# Residue replacements in an antibody Fv against a bacterial monooxygenase

The target is antibiotic biosynthesis monooxygenase from the Terrabacteria group.

Target sequence: MVIEIAVITIVPGQEKDFEVAFEKARAYLAASPGCLSYQLTRCIEHPTRYVLRNEWATLADHTEVFRGSDAYQAYRDLVYPYYGAPPDVLHYHDVG

Starting Fv, with heavy (HC) and light (LC) chains each numbered sequentially: VH: EVQLVESGGGLVQPGGSLRLSCAASGLTLSKYYMRWVRQAPGKGLEWVSLITKTGKTFYADSVKGRFIISRHNSKNILYLQMNSLRAEDTAVYFCARDGKRGYLDVWGQGTAVTVSA VL: DIQLTQSPSFLSASVGDRVTITCRASQGIIYDLAWYQQKPGRAPKLLIYAADKLQSGVPSRFSGSGSGTVFTLTISSLQPEDFATYYCQQYYGLKITFGQGTKLEIK

Predicted complex (target, then binder):
């Protein structure tokens, strides 16, 4: 199991519209092979900053299977218009 | 055989307009994300525009508001309408097929656009 | 936007040489990097996608490696037809970008 942390910066003023778009887009994450969980959070200190925390059975389930799928293209088309910058995405192991 | 053939390039004055066409054979354009990429003389490659399978459009900041990508599905032709042309728009324009993930696996041979007084 | 910087910008080499071209991204792009070859007056040709996957019909002397922010294209034994300009390209998001290019010339 690996943890994906995506730091997302939203165009100022588009936060609510992004959250609405994510409600539609999350179905593609939920249906993706190896996606174990997902959670979108909004930063209190910087309201245009979000973190998407996903859990994947393997790294490849995210980086190859999901990102190489039609589902990813649909997901990206829904949410990407709201991004003020490319998201910063890293993967982590649980260390306990 | 999969082919993309661009046409419609030429000489145009600043402020003018030009429409580029990209005729596809051996593939159905509406099944793919399609892109325009340009290359100024002696320079590198610059992405211009994208049309998705569902018809959503995206543009580089340098052309946003001036260029319009579109597709005629039954004719299998991709278009780039270029308005308010500037000298810096001078380039060879390529249409290209997005290989599902964003890499460009089929390219046309390009059509040249020159913007000068 | 994600900037890609290639090094070197210019490379002079002999037939049979092993050459390596580096592409550095301004942020992590996982494996979403492609390499292209372009000869004068021609359209670019896809060589490598997903950082290390060889496109069909591309000779096996071409290989790619890397992840995150640093990527390489290697030609293991340079052939006369390999003298061209090479570009890296990221496709991490919908707004793709290209490196500035590396011109490979005969020594």
């Amino acid at each position: 199991m690996v943890i994906e942390i995506a730091v997302i910066t939203i165009v100022p003023g588009q936060e609510k519209d992004f959250e609405v778009a994510f409600e539609k887009a999350r179905a593609y994450l939920a249906a993706s092979p190896g996606c174990l969980s997902y959670q979108l959070t909004r930063c209190i200190e910087h309201p245009t900053r979000y973190v998407l925390r996903n859990e994947w059975a393997t790294l490849a389930d995210h980086t190859e299977v999901f990102r190489g799928s039609d589902a990813y293209q649909a997901y990206r088309d829904l949410v990407y218009p709201y991004y003020g910058a490319p998201p910063d995405v890293l993967h982590y192991h649980d260390v306990g | 055989e999969v082919q993309l053939v661009e046409s419609g390039g030429g000489l145009v004055q600043p402020g003018g307009s030009l429409r580029l066409s990209c005729a596809a054979s051996g593939l159905t354009l509406s099944k793919y994300y399609m892109r325009w990429v340009r290359q100024a003389p002696g320079k590198g490659l610059e992405w211009v525009s994208l049309i998705t399978k569902t018809g959503k459009t995206f543009y580089a900041d340098s052309v946003k508001g001036r260029f319009i990508i579109s597709r005629h599905n039954s004719k299998n032709i991709l278009y780039l309408q270029m308005n308010s042309l500037r000298a810096e728009d001078t380039a060879v324009y390529f249409c290209a097929r997005d290989g599902k993930r964003g890499y460009l696996d089929v390219w046309g041979q390009g059509t040249a656009v020159t913007v000068s007084a | 936007d994600i900037q890609l910087t290639q090094s070197p910008s210019f490379l002079s080499a002999s037939v049979g040489d092993r050459v390596t071209i580096t592409c550095r991204a301004s942020q992590g792009i996982i494996y979403d990097l492609a390499w292209y070859q372009q000869k004068p007056g021609r359209a670019p040709k896809l060589l490598i996608y997903a950082a290390d996957k060889l496109q069909s019909g591309v000779p096996s002397r071409f290989s790619g490696s890397g992840s995150g922010t640093v990527f390489t294209l290697t030609i293991s034994s340079l052939q006369p037809e390999d003298f061209a300009t090479y570009y890296c390209q990221q496709y991490y998001g919908l707004k793709i970008t290209f490196g500035q290019g590396t011109k490979l010339e005969i020594k």

All structures and binding effects described here are predicted by computation, not measured.

## 1. HC arginine 101 to tyrosine

This CDR-H3 replacement is disfavored by the calculation relative to the starting design, which remains the parent. HC Arg101 rests against target Gly68, whereas the tyrosine hydrogen-bonds through its backbone to target Arg76. Elsewhere, HC Lys53 gains a salt bridge to target Asp77, and LC Leu94 loses its contact with target Arg76. The new polar contacts apparently do not repay what is lost.

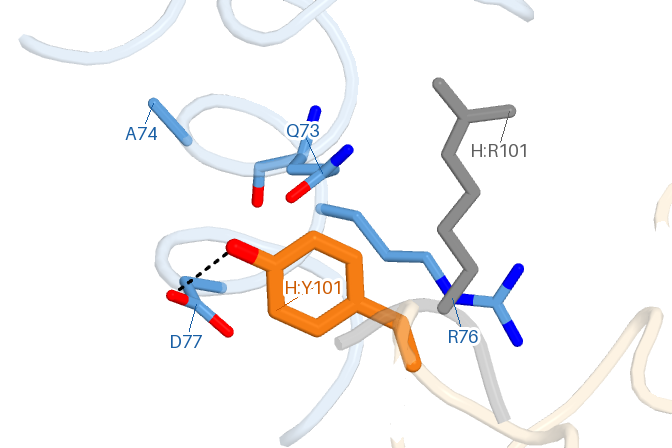
HC arginine 101 (gray, overlaid on the new pose) to tyrosine (orange), with target Gln73, Arg76 and Asp77 in blue. Only one of the repeated predictions is pictured each time, with dashes for its possible hydrogen bonds; the text goes by what most predictions agree on, which may be fewer bonds.

## 2. LC glutamine 27 to arginine

Arginine at this CDR-L1 position is predicted to be severely damaging. LC Gln27 hydrogen-bonds to the backbone of target Pro87, while the candidate cannot be placed reliably on the target. The longer, charged side chain may be unable to reproduce the amide's geometry.

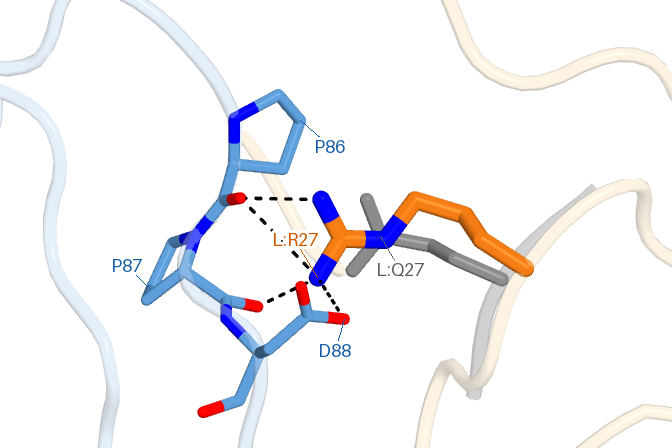
LC glutamine 27 to arginine, near target Pro86, Pro87 and Asp88.

## 3. LC leucine 94 to tyrosine

The calculation strongly disfavors this CDR-L3 replacement. LC Leu94 lies against target Arg76 and Tyr80, and with tyrosine no convincing complex emerges. A site that suits a compact aliphatic group probably lacks room for a rigid phenol ring.

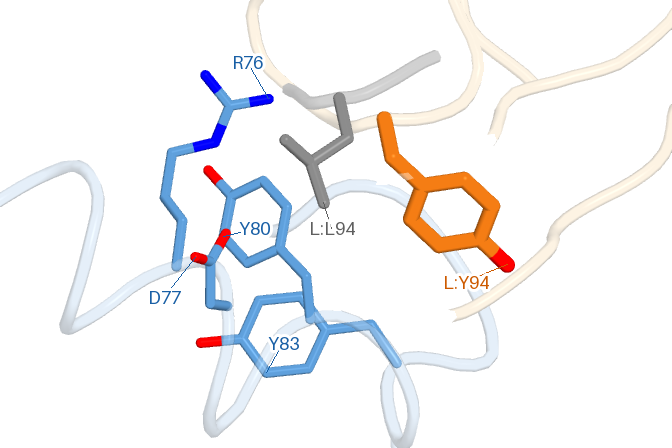
LC leucine 94 to tyrosine, with target Arg76, Asp77, Tyr80 and Tyr83.

## 4. LC tyrosine 31 to histidine

This CDR-L1 replacement is favored by the calculation, and the candidate becomes the parent. Both rings sit against target Thr63, so the contacts do not explain the gain. Perhaps the smaller, more polar imidazole is a better neighbor for threonine.

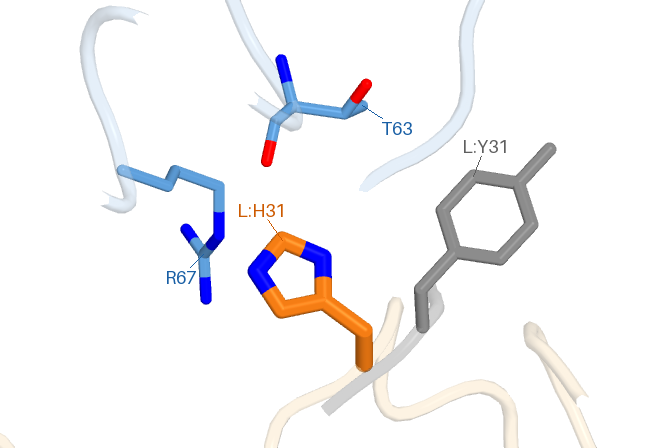
LC tyrosine 31 to histidine, beside target Thr63 and Arg67.

## 5. LC aspartate 32 to phenylalanine

Phenylalanine at the next CDR-L1 position is predicted to be highly damaging. LC Asp32 forms a salt bridge with target Arg67, and the candidate has no dependable binding mode. An aromatic ring can stack against arginine, but here that seems a poor substitute for an opposite charge.

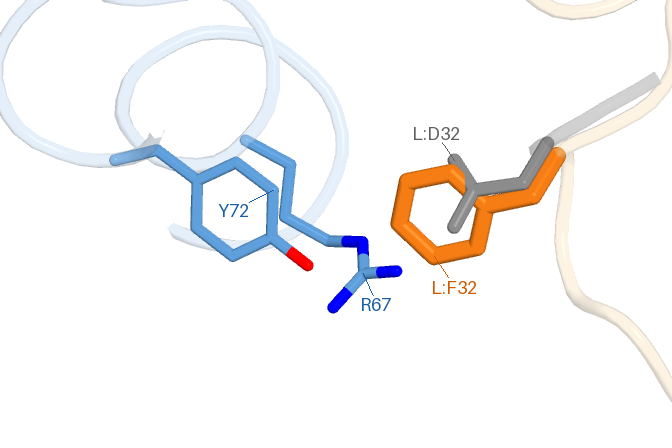
LC aspartate 32 to phenylalanine, overlaid on the parent's pose, with target Arg67 and Tyr72.

## 6. LC glycine 93 to serine

This CDR-L3 replacement is strongly disfavored. LC Gly93 only grazes target Arg76, yet serine leaves the modelled complex uncertain. So faint a contact hardly explains the result. The loop may need glycine's small size, or backbone angles that other residues adopt with difficulty.

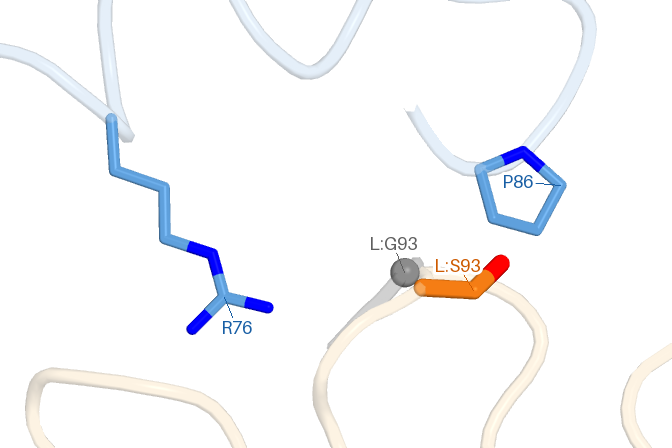
LC glycine 93 to serine, overlaid on the parent's pose, with target Arg76 and Pro86.

## 7. HC glycine 99 to alanine

Alanine at this CDR-H3 position is predicted to be tolerated, with essentially no change. Neither residue keeps a consistent contact with the target, and the loop seems to have room for a methyl group. The parent retains glycine.

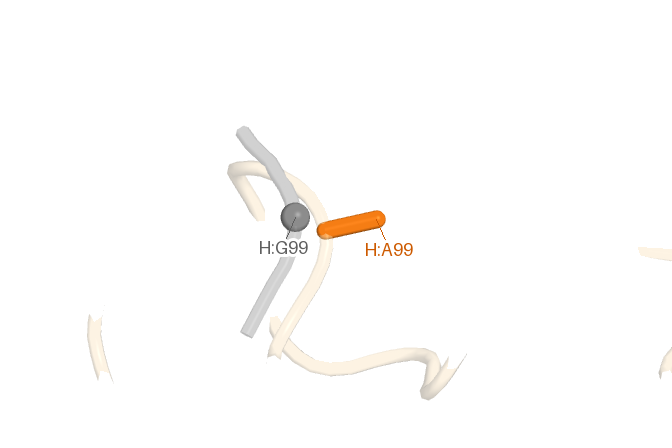
HC glycine 99 to alanine, with no target residue near enough to draw.

## 8. HC lysine 56 to isoleucine

The calculation disfavors this CDR-H2 replacement. HC Lys56 lightly brushes target Gln14, Pro81 and Tyr82, while isoleucine makes no lasting contact. HC Arg101 also loses a hydrogen bond to the backbone of target Arg67. Lysine's length and charged tip probably reach polar groups that a short, branched hydrocarbon cannot engage.

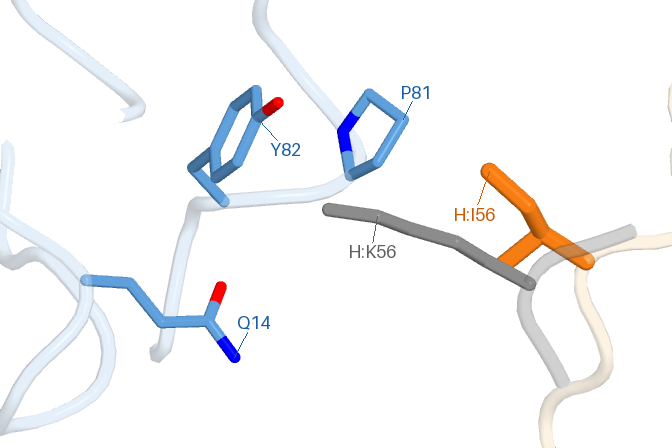
HC lysine 56 to isoleucine, near target Gln14, Pro81 and Tyr82.

## 9. LC aspartate 32 to arginine

This charge reversal is predicted to be severely damaging. The salt bridge to target Arg67 is no longer possible, and no reliable complex is found. Loss of the carboxylate is the likely cause, as with phenylalanine, and repulsion between the arginines may add to it.

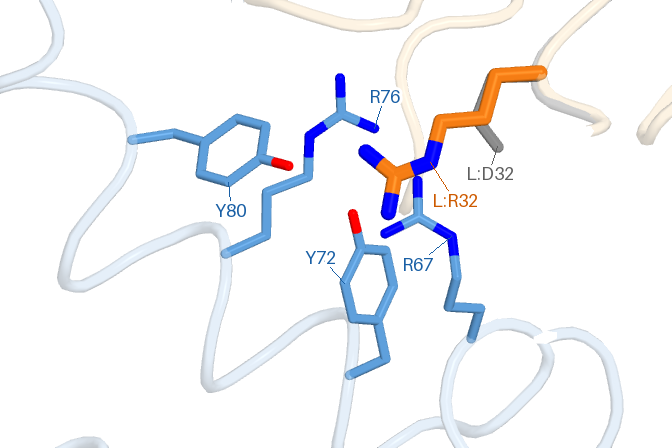
LC aspartate 32 to arginine, overlaid on the parent's pose, with target Arg67, Tyr72 and Arg76.

## 10. LC tyrosine 92 to arginine

Arginine at this CDR-L3 position is heavily disfavored by the calculation. LC Tyr92 lies along target Pro86 and Pro87 and hydrogen-bonds to the backbone of target Pro87 and Val89. The candidate's placement is uncertain. A positive charge plausibly fits badly on this largely nonpolar patch, especially with target Arg67 and Arg76 nearby.

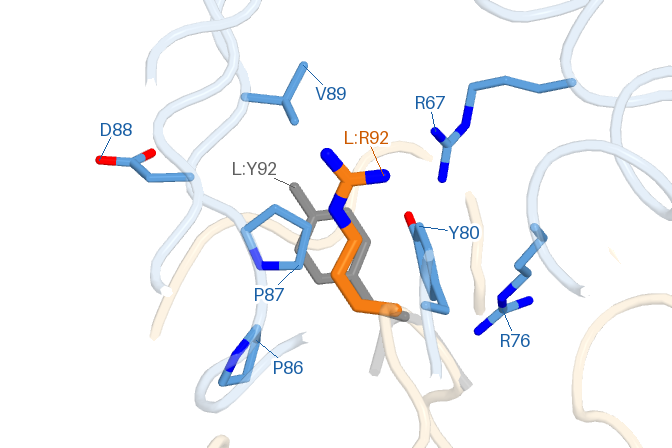
LC tyrosine 92 to arginine, overlaid on the parent's pose, with target Arg67, Arg76, Pro86, Pro87 and Val89.

## 11. LC isoleucine 30 to glutamine

This CDR-L1 replacement is predicted to be highly damaging. LC Ile30 nestles among target Thr63, Arg67 and Val89, whereas glutamine yields no trustworthy arrangement. Threonine's methyl group, arginine's carbon stem and valine all offer nonpolar surface, where burying an amide is likely to be costly.

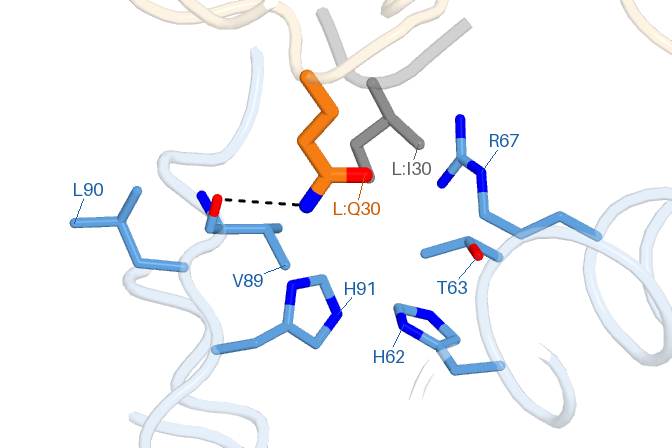
LC isoleucine 30 to glutamine, among target Thr63, Arg67, Val89 and His91.

## 12. LC tyrosine 92 to isoleucine

The calculation strongly favors this replacement, which joins LC His31 in the new parent. Tyrosine's contact with target Pro86 and its hydrogen bonds to the target backbone disappear. Isoleucine stays against target Pro87, and its own backbone hydrogen-bonds to target Arg76. HC Arg101 also gains contacts with target Tyr72 and Arg76.

Unlike arginine, isoleucine keeps the site nonpolar, and being smaller than tyrosine it may let the loops settle more closely. Giving up hydrogen bonds can evidently be worthwhile.

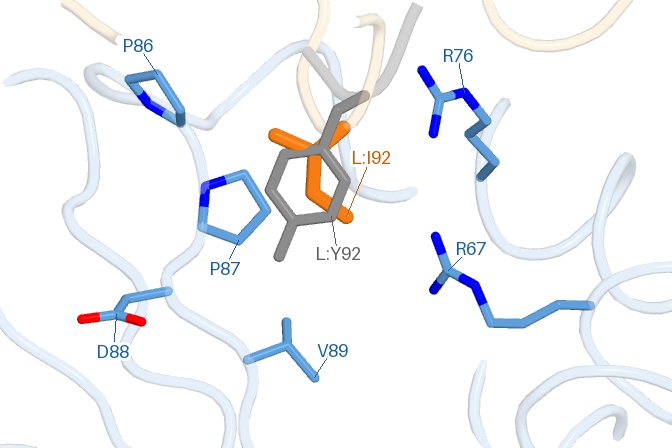
LC tyrosine 92 to isoleucine, with target Arg76, Pro86, Pro87 and Val89.

## 13. LC aspartate 32 to leucine

Leucine here is predicted to be severely damaging. The parent's pairing with target Arg67 gives way to a poorly defined complex. Because leucine roughly matches aspartate in shape, this candidate points to the missing charge more than to excess bulk.

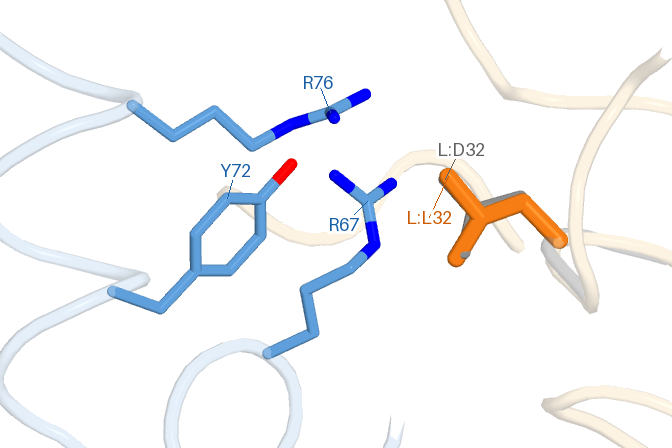
LC aspartate 32 to leucine, overlaid on the parent's pose, with target Arg67, Tyr72 and Arg76.

## 14. LC lysine 95 to phenylalanine

This CDR-L3 replacement is predicted to be advantageous and is carried forward into the parent. LC Lys95 only skims target Gly84, while phenylalanine covers target Gly84, Ala85 and Pro86. HC Arg101 also gains a hydrogen bond to the backbone of target Ser69. The small, uncharged residues of the target loop probably make a better seat for a flat ring than for a mobile, charged chain.

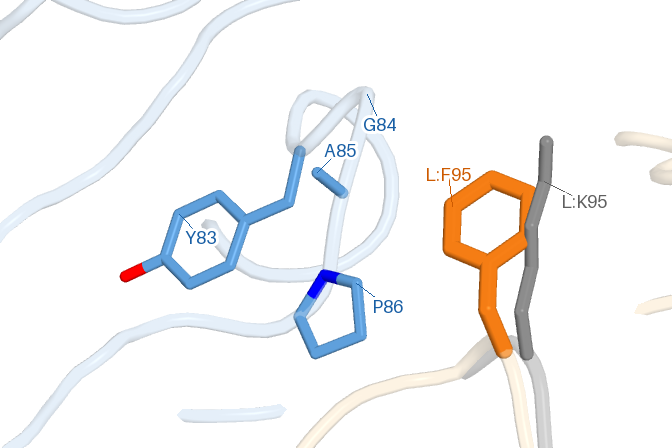
LC lysine 95 to phenylalanine, beside target Gly84, Ala85 and Pro86.

## 15. LC glutamine 27 to leucine

This candidate is disfavored by the calculation. LC Gln27 hydrogen-bonds to the backbone of target Pro87 and leans on target Asp88, while leucine holds no persistent contact. Taken with the arginine candidate, this suggests that the site prefers a neutral hydrogen-bond donor of glutamine's reach.

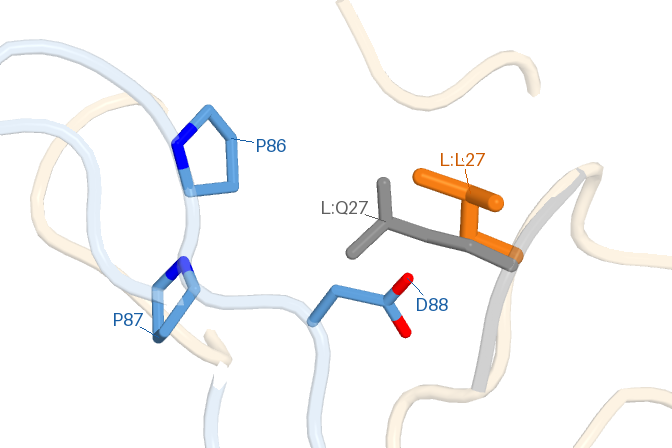
LC glutamine 27 to leucine, near target Pro86, Pro87 and Asp88.

## 16. LC glycine 93 to glutamine

Glutamine here is predicted to be highly damaging. LC Gly93 makes only glancing contact with target Arg76, Tyr80 and Pro87, and the candidate has no well-defined position on the target. Since even serine has a similar effect, the constraint is probably tight space or loop conformation.

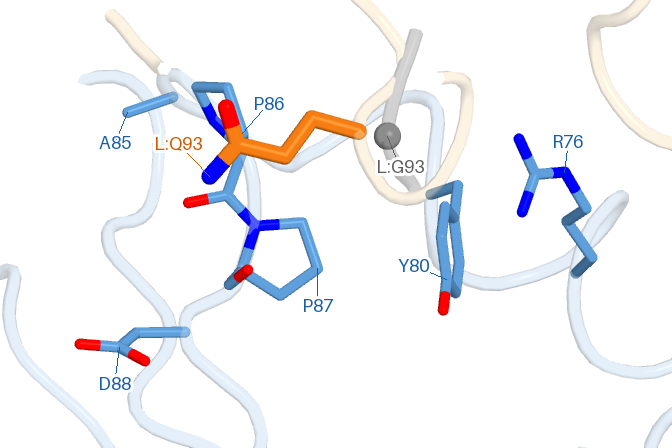
LC glycine 93 to glutamine, overlaid on the parent's pose, with target Arg76, Tyr80 and Pro87.

## 17. LC aspartate 32 to tyrosine

The calculation strongly disfavors this replacement. Tyrosine cannot keep the salt bridge to target Arg67, and the predicted complex is again unreliable. Its hydroxyl brings no rescue, consistent with a need for the negative charge that phenylalanine, arginine and leucine also lack.

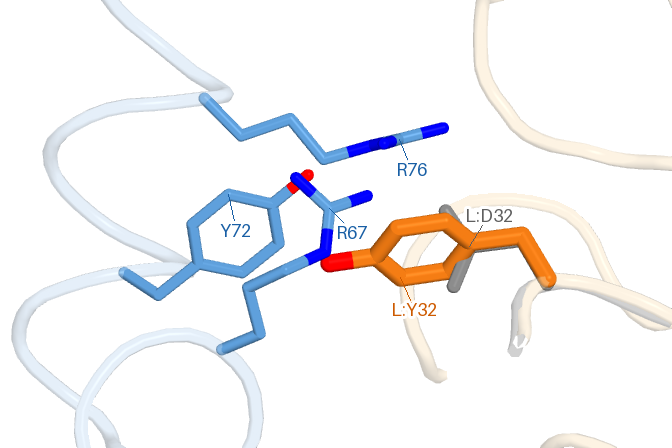
LC aspartate 32 to tyrosine, overlaid on the parent's pose, with target Arg67, Tyr72 and Arg76.

## What this target wants from a binder

The best design is candidate 14, which the calculation strongly favors over the start. It combines LC tyrosine 31 to histidine, LC tyrosine 92 to isoleucine and LC lysine 95 to phenylalanine, and its interface is predicted with confidence.

Final sequence: VH: EVQLVESGGGLVQPGGSLRLSCAASGLTLSKYYMRWVRQAPGKGLEWVSLITKTGKTFYADSVKGRFIISRHNSKNILYLQMNSLRAEDTAVYFCARDGKRGYLDVWGQGTAVTVSA VL: DIQLTQSPSFLSASVGDRVTITCRASQGIIHDLAWYQQKPGRAPKLLIYAADKLQSGVPSRFSGSGSGTVFTLTISSLQPEDFATYYCQQYIGLFITFGQGTKLEIK

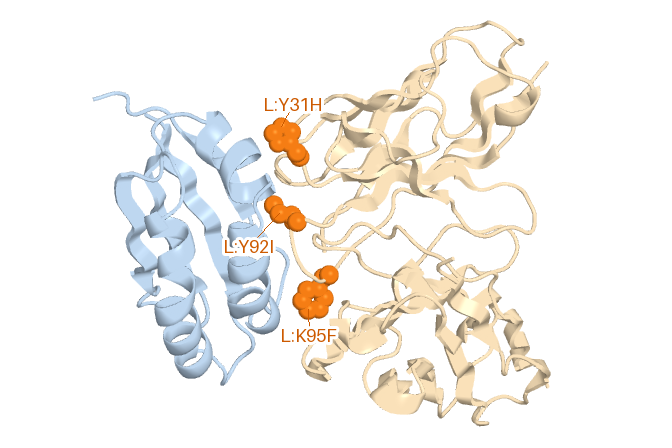
The whole final complex, with the target pale blue, the binder pale orange, and LC His31, Ile92 and Phe95 as orange spheres.

In CDR-L1, the predictions favor a negative charge at LC Asp32 to pair with target Arg67, and a branched nonpolar residue at LC Ile30 against target Thr63, Arg67, Val89 and His91. They also favor the amide of LC Gln27 for the backbone of target Pro87, and histidine over tyrosine at LC position 31.

In CDR-L3, they favor nonpolar side chains of suitable size around LC Gly93. LC Ile92 meets target Pro87 and Val89, LC Leu94 meets target Tyr80 and Pro81, and the ring of LC Phe95 spans target Gly84 to Pro86. Target Arg76 is held by backbone hydrogen bonds from LC Tyr91, LC Ile92 and HC Arg101.

On the heavy chain, long basic side chains are preferred to the alternatives tried at HC Lys56, which reaches target Gln14 and Pro81, and HC Arg101, which bonds to the backbone of target Arg67 and Ser69. HC Tyr33 and HC Lys53 engage target Asp77 in the model, though no candidate tests them.

The predictions argue against removing the charge at LC position 32, adding a side chain at LC 93, or placing arginine at LC 27 or 92, a polar amide at LC 30, or a bulky ring at LC 94.